# Side-chain choices for a minibinder against a Nocardia integrase-like protein

The target is an integrase-like protein from Nocardia.

Target sequence: MNGTGHVLVNVRKFAGGTWSAVCVCGHEVSSRDRSLAVAGLYKHTIDAARPPCPTPHKTRYGTEAEALAAISKFLRRTANGLRPTRTYQCPSGQHWHTTKHPARKNAS

Starting binder sequence: SENERQFEAVAAENRSIGETVKRFVLDGPSLDEALALKKRQMRQLDDGVSLNEKLVASPSPDDQRLAQRLAPQLITLISNFNVTMMEIAKLSQ

In silico complex, binder last:
Amino acid sequence: MNGTGHVLVNVRKFAGGTWSAVCVCGHEVSSRDRSLAVAGLYKHTIDAARPPCPTPHKTRYGTEAEALAAISKFLRRTANGLRPTRTYQCPSGQHWHTTKHPARKNAS
Amino acid sequence: SENERQFEAVAAENRSIGETVKRFVLDGPSLDEALALKKRQMRQLDDGVSLNEKLVASPSPDDQRLAQRLAPQLITLISNFNVTMMEIAKLSQ
Repeated sequence: MNGTGHVLVNVRKFAGGTWSAVCVCGHEVSSRDRSLAVAGLYKHTIDAARPPCPTPHKTRYGTEAEALAAISKFLRRTANGLRPTRTYQCPSGQHWHTTKHPARKNAS
Repeated sequence: SENERQFEAVAAENRSIGETVKRFVLDGPSLDEALALKKRQMRQLDDGVSLNEKLVASPSPDDQRLAQRLAPQLITLISNFNVTMMEIAKLSQ
């Protein structure tokens, strides 16, 4: 049990219809849909096994489409000009972030 | 093997859903289109989760390797589902 890191150890349905999936580390994901609770827990275990993100304060998006959708949401909710305009894949290689910085020009 | 076939089906469906989700982000769906994709994605989540539960419980080294390959597919499933839910929320306002 201890020292193995992260693995799903329990899936339960509570009165009221909420499902809960629990990692050995104590992390819990809840949803009214079992597959969403379990998949969310699996995401936690995968994320926990990945190399540290160099920008841990930034939201991690699992696909470019998710990051692009987030940019669209910022445009609708933010009146200021300080909002992300682009996406990039994290240098850790496993997820996507947004940025307001301009694209770098190809030096070669 | 049966597990490899199921994995290939999950991966193929993920690619197909991903193309639709990308079009949704770029061109915007109707509410009916987004709800239809959500229904399709819930079935795909069930398939992916069920396969992963079977693979991680298997003592087979081939099944364990397949579970490792399935892991990024599960991330994609969740991420694309999040996009669909964002589109539905946008259209419901």

All structures here, and all judgments of whether binding rises, falls or holds steady, are computed rather than measured.

## The target helices around L68 and Y42

Problem 1. Does the binder gain or lose predicted affinity with V to A at position 25?

Solution. It loses a great deal, and the starting design stays. V25, on binder helix 1, rests against target L68 and A69, whereas the alanine variant cannot be placed on the target with confidence. A lone methyl group probably covers too little of this hydrophobic patch.

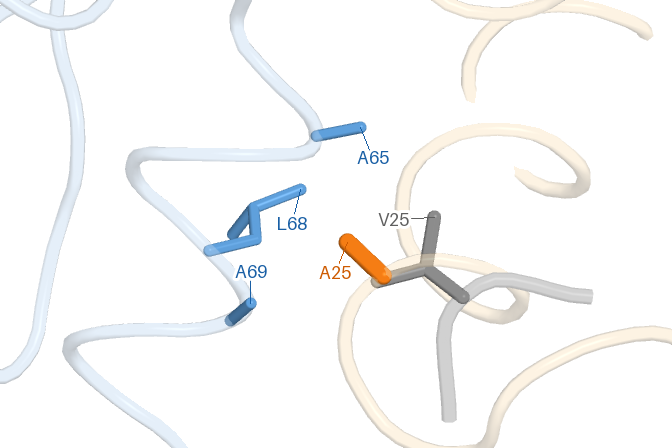
V to A at position 25 near target A65, L68 and A69, with the old side chain gray, the new one orange and target residues blue. The close-ups each come from a single predicted structure, whose polar contacts are dashed; some don't hold up in repeat predictions, and the text doesn't count them.

Problem 2. Do G to A at position 18, Q to N at position 44 and N to M at position 52 together improve binding?

Solution. Yes, predicted binding goes up, and all three are carried forward. Positions 18 and 44 have no consistent target contact before or after. On helix 2, N52 lies against target Y42, and M52 keeps that contact while also reaching target M1. A flexible, nonpolar methionine suits an aromatic neighbor, but this trial cannot separate the three effects.

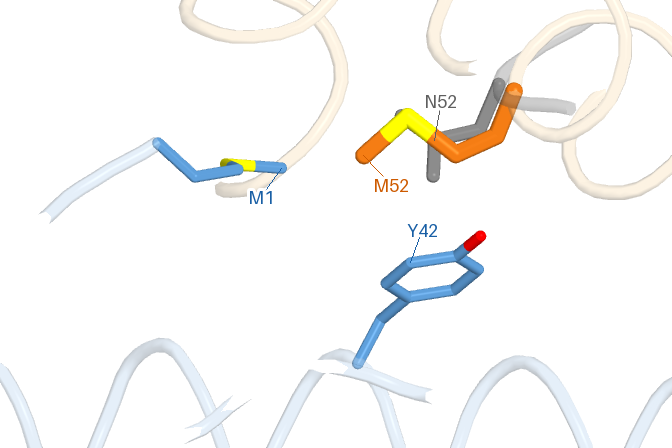
N to M at position 52, with target M1 and Y42.

Problem 3. Does a variant with L to F at position 45, A to S at position 71 and F to H at position 81 outperform the best design so far?

Solution. No, it is predicted to fall far short and is dropped. Binder L45 ordinarily meets target S35 and L36, A71 meets target I46, and F81 meets target L36. The variant has no reliable bound arrangement. Making two nonpolar contacts more polar while enlarging a third may be too much, though no single substitution can be blamed.

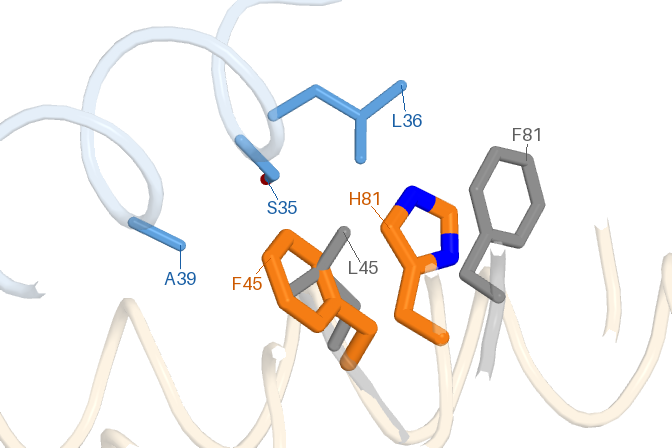
L to F at position 45 and F to H at position 81, overlaid on the earlier design's pose beside target S35, L36 and A39.

Problem 4. Is affinity gained or lost with I to L at position 75?

Solution. Neither; predicted affinity is about the same, and isoleucine stays. Both side chains reach from helix 3 to target K43 and I46, and leucine also touches target G62. Binder S79 loses its hydrogen bonds to target T63, with no evident net cost.

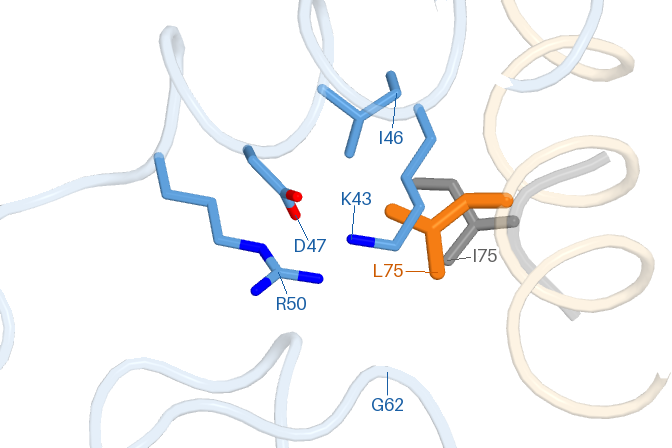
I to L at position 75, with target K43, I46 and G62.

Problem 5. Does V to A at position 49 make the binder hold the target better?

Solution. No, modelled binding is far worse, so valine remains. V49 on helix 2 fits against target S35, V38 and A39, while alanine reaches only S35. Binder L74 picks up target A39, and binder S79 loses its hydrogen bonds to target T63. Those bonds also disappear in trial 4, so the missing nonpolar packing is the likelier cause.

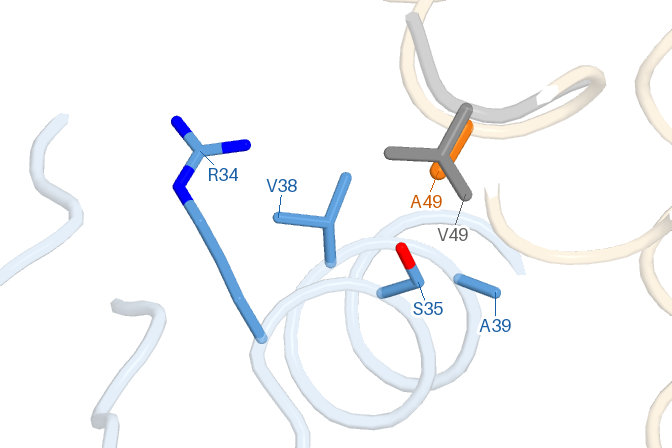
V to A at position 49, with target S35, V38 and A39.

## The margins of the interface

Problem 6. Does A to G at position 18 beat the best design so far?

Solution. No, the two are predicted to perform alike, and alanine stays. Neither residue at this helix 1 position keeps contact with the target. Since this undoes one substitution from trial 2, that gain probably comes from the other two, with M52 the more plausible because it touches the target.

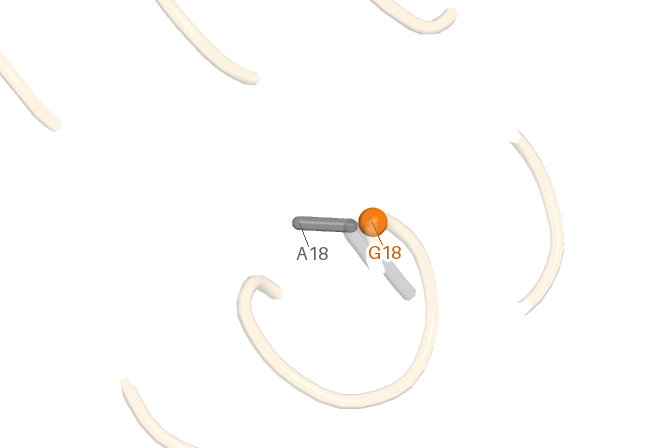
A to G at position 18, with no target residue near enough to draw.

Problem 7. Does V to A at position 56 raise or lower affinity?

Solution. Neither; computed affinity holds steady, and valine is retained. Both residues only graze target Y42 from helix 2, and binder V25 adds a contact with target A65. Unlike V49, this valine seems to have little packing to lose.

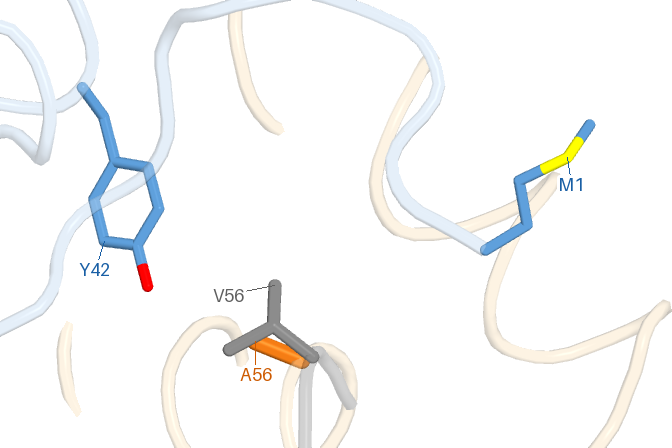
V to A at position 56, with target M1 and Y42.

## The surfaces around target A69 and A39

Problem 8. Does M to R at position 86 strengthen binding?

Solution. No, predicted binding stays about the same, and methionine is kept. M86 on helix 3 just brushes target A69 and K73, whereas arginine forms a salt bridge with target E66. Binder V25 gains target A65, but binder T76 and S79 lose contacts with target T63. These changes may cancel, and exposed salt bridges often add little because water competes for both charges.

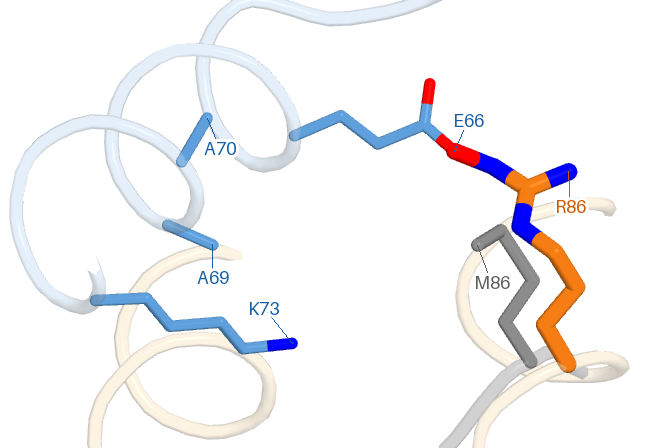
M to R at position 86, with target E66, A69 and K73.

Problem 9. Does V to I at position 25 outperform the best design so far?

Solution. No, they are level in the predictions, so valine stays. Isoleucine lies against target A65 in place of L68 and A69, and binder K22 loses its salt bridge to target E64. Together with trial 1, this suggests that the position needs hydrophobic bulk but allows some freedom of shape.

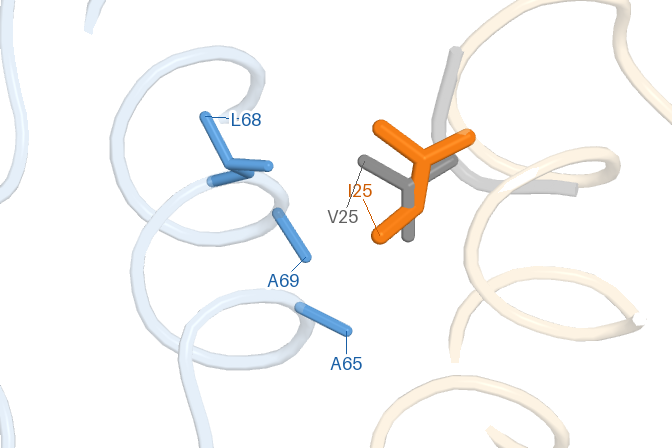
V to I at position 25, with target A65, L68 and A69.

Problem 10. Does the binder gain or lose affinity with I to N at position 78?

Solution. Predicted affinity drops sharply, and the substitution is discarded. I78 on helix 3 sits against target A39, while asparagine only skims target L36, A39 and G40. This surface offers no side-chain hydrogen-bond partners, so a polar amide probably gets little in return for shedding water.

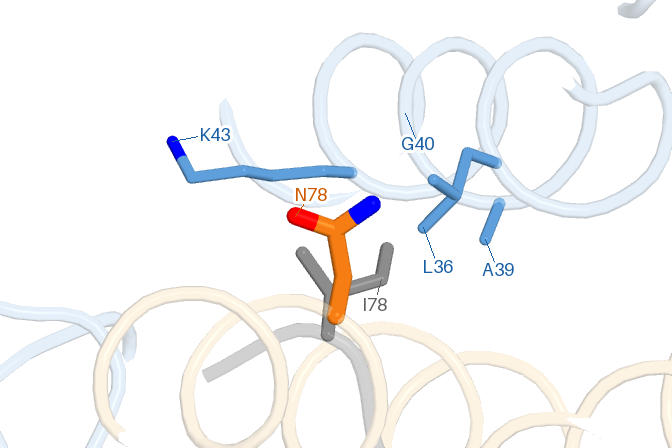
I to N at position 78, with target L36, A39 and G40.

Problem 11. Does K to Y at position 22 improve binding?

Solution. No, computed binding is much the same, and lysine stays. This helix 1 residue trades a salt bridge with target E64 for packing against target A65 and L68. Meanwhile, binder V25 lets go of target L68, and binder S79 loses contacts at target G62 and T63. The ring appears to replace about as much as it removes.

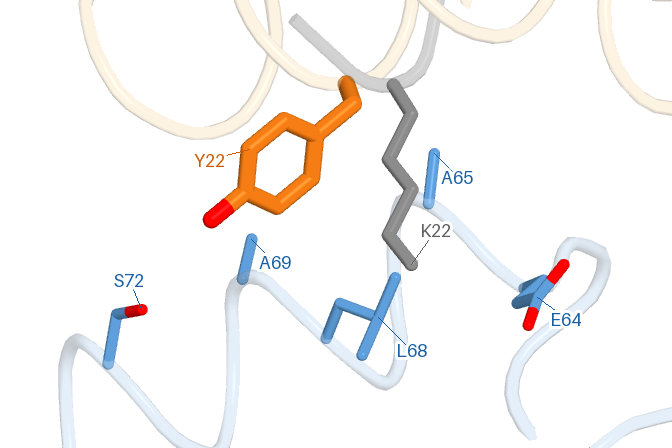
K to Y at position 22, with target E64, A65 and L68.

## Along the target from D33 to I46

Problem 12. Does M to E at position 42 surpass the best design so far?

Solution. No, they are predicted to bind alike, and methionine remains. M42 on helix 2 touches target D33, and glutamate puts a second negative charge beside that loop residue. Binder V25 also gains target A65. Repulsion would be expected, and the contacts do not explain why no penalty appears.

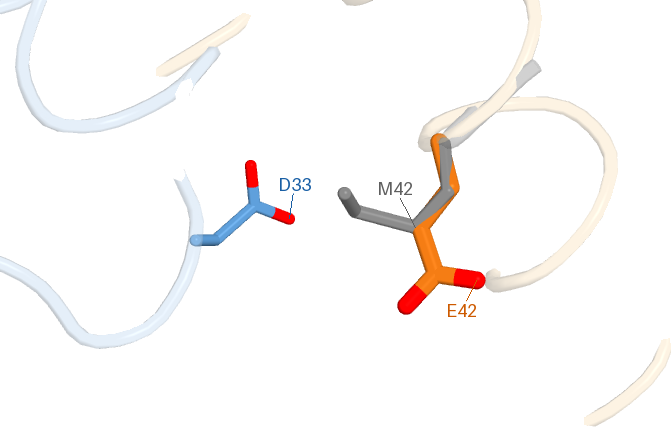
M to E at position 42, with target D33.

Problem 13. Does affinity rise or fall with A to M at position 71?

Solution. Neither; modelled affinity is essentially unchanged, so alanine stays. A71 on helix 3 touches target I46, and methionine adds target Y42. The cost of restraining a long, flexible side chain may offset the extra contact.

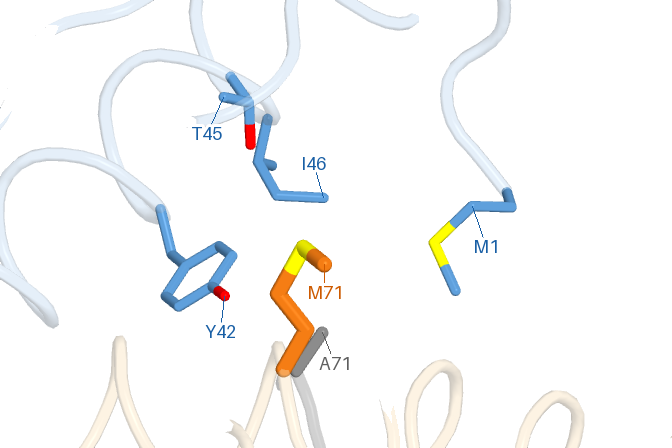
A to M at position 71, with target Y42 and I46.

Problem 14. Do L to M at position 26, L to I at position 45 and I to M at position 78 make binding stronger?

Solution. No, the variant is predicted to bind worse and is set aside. Position 26 loses a faint contact with target L68, position 45 keeps target S35 and L36, and position 78 touches target L36 as well as A39. Binder M42 gains target L36, while binder S79 loses its hydrogen bonds to target T63. All three residues remain hydrophobic, so shape may matter, but the responsible substitution is unknown.

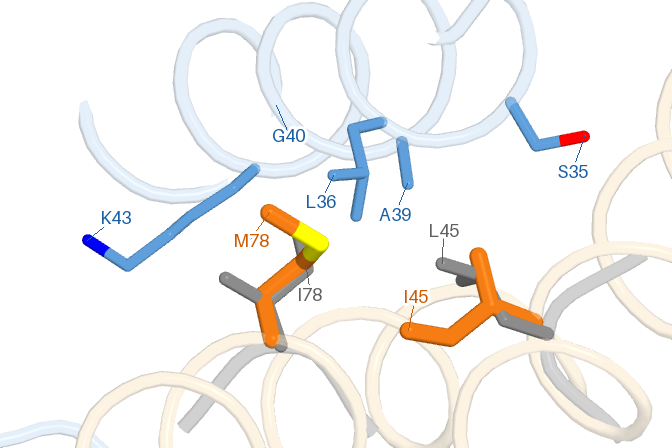
I to M at position 78 and L to I at position 45, with target S35, L36 and A39.

Problem 15. Does I to A at position 75 outperform the best design so far?

Solution. Yes, it is predicted to bind better and is carried forward. Alanine still touches target K43 and I46. Binder M42, L45 and P72 gain contacts with target L36, A39 and I46, respectively, although binder S79 loses its contacts with target G62 and T63. Since isoleucine and leucine fare alike, the smaller side chain may be letting the helices settle more snugly onto the target.

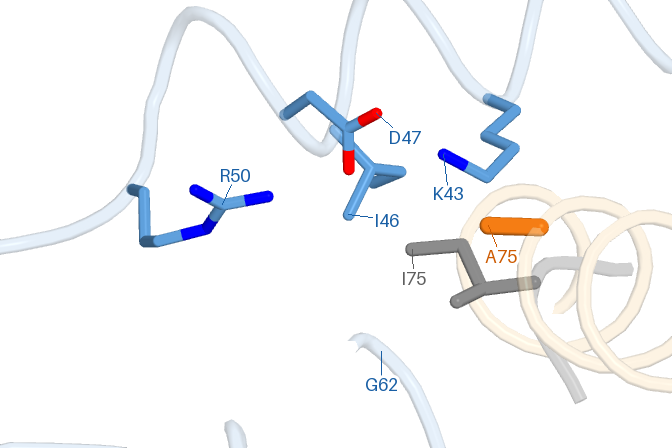
I to A at position 75, with target K43, I46 and G62.

Problem 16. Is affinity gained or lost with L to F at position 45, L to F at position 74 and N to D at position 80?

Solution. The predicted loss is large, and none is kept. Beforehand, binder L45 meets target S35, L36 and A39, L74 meets target Y42, and N80 hydrogen-bonds to target T63. Afterward, no dependable placement emerges. Crowding by two rings or the loss of the amide's hydrogen-bond donor could contribute, but the effects cannot be separated.

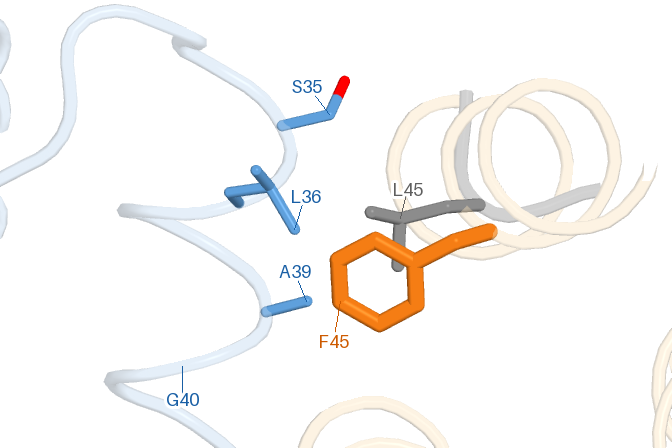
L to F at position 45, overlaid on the earlier design's pose beside target S35, L36 and A39.

Problem 17. With A75 now in the binder, does A to G at position 18 improve binding?

Solution. No, predicted binding again stays about the same, and alanine remains. Neither residue engages the target. Binder S79 gains target G62 and exchanges packing for a hydrogen bond at target E66. Alanine generally stabilizes helices better than glycine, but that makes no apparent difference here.

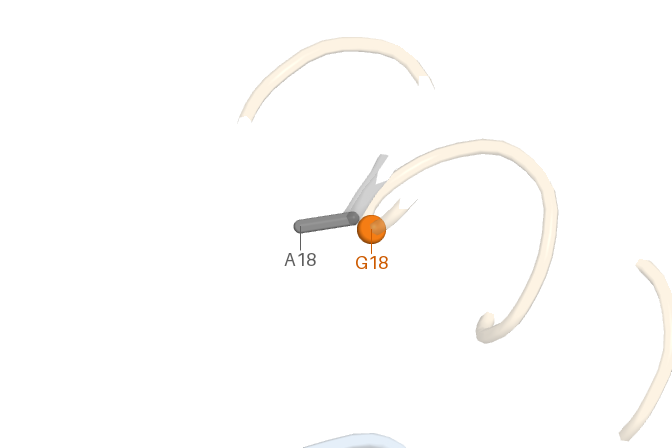
A to G at position 18, with no target residue within drawing range.

Problem 18. Does L to F at position 45, on its own, beat the best design so far?

Solution. No, their computed binding is similar, and leucine stays. Phenylalanine keeps target L36 and A39 but gives up S35. Among other shifts, binder L74 gains target A39 and binder I78 loses target L36. The ring is tolerated alone, so the losses in trials 3 and 16 probably involve the accompanying substitutions, by themselves or combined with it.

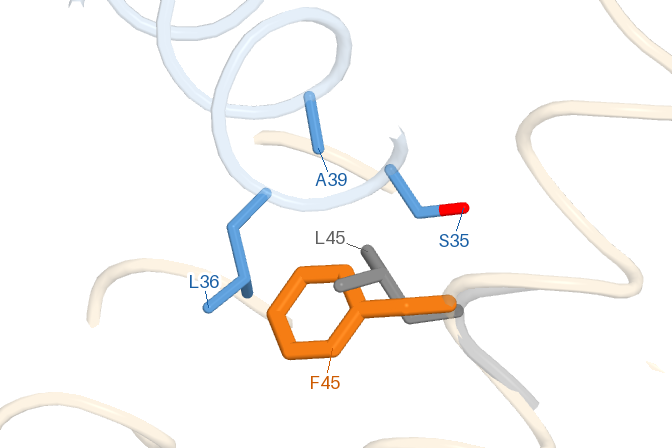
L to F at position 45, with target S35, L36 and A39.

## The C-terminal stretch of binder helix 3

Problem 19. Does the binder gain or lose affinity with E to I at position 87?

Solution. It gains predicted affinity, and the substitution is kept. Glutamate has no lasting target contact, whereas isoleucine nestles against target loop residues F74 and L75. Binder K90 also meets target F74 and no longer sits near the like charge of target R76. Binder V83 gains target A69, and binder S79 hydrogen-bonds to target E66. Covering the hydrophobic loop probably extends the interface in a way that a carboxylate cannot.

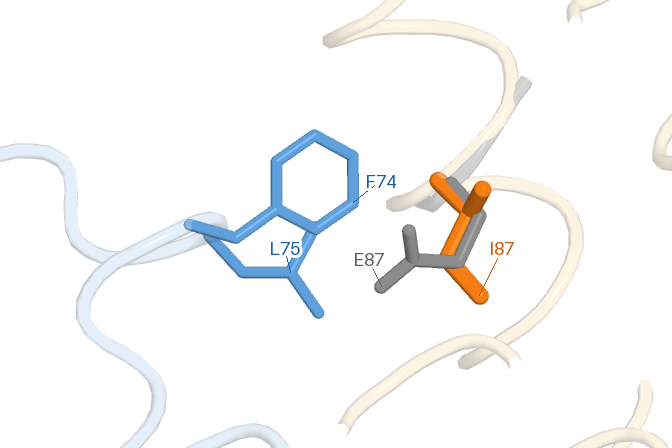
E to I at position 87, with target F74 and L75.

## The whole interface

The design from trial 19 is the best overall and is predicted to bind far better than the start. It carries G to A at position 18, Q to N at position 44, N to M at position 52, I to A at position 75 and E to I at position 87.

Final binder sequence: SENERQFEAVAAENRSIAETVKRFVLDGPSLDEALALKKRQMRNLDDGVSLMEKLVASPSPDDQRLAQRLAPQLATLISNFNVTMMIIAKLSQ

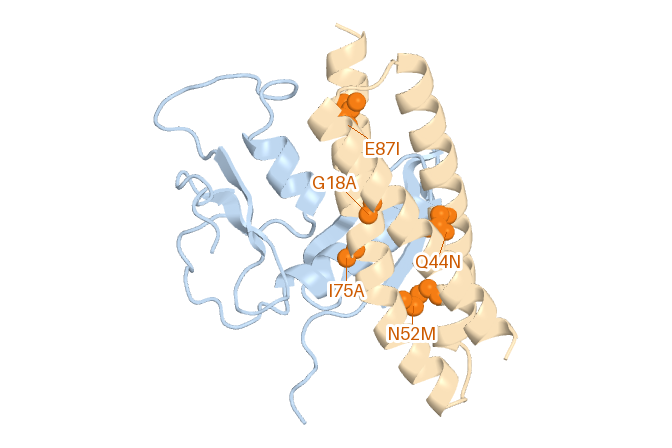
The final complex, with the target pale blue, the binder pale orange and side chains that differ from the start as orange spheres.

The predictions favor hydrophobic cover along the target helix from S35 to I46. Binder V49 and I78 appear central, with leucine or phenylalanine at position 45, a small alanine at 75 and, less certainly, methionine at 52. They also favor valine or isoleucine at binder position 25, facing the target's A65 to A69 patch, and isoleucine at 87, facing target F74 and L75. Polar links, including binder E53 to target R34 and binder N80 to target T63, accompany this packing, though neither is tested alone.

The predictions argue against shrinking binder V25 or V49 to alanine, putting polar asparagine at 78, or altering several established contacts at once. An added salt bridge at 86 or extra bulk at 22 or 71 brings no computed gain. What they favor is a nonpolar side chain sized to each hydrophobic patch, even when that means a smaller one.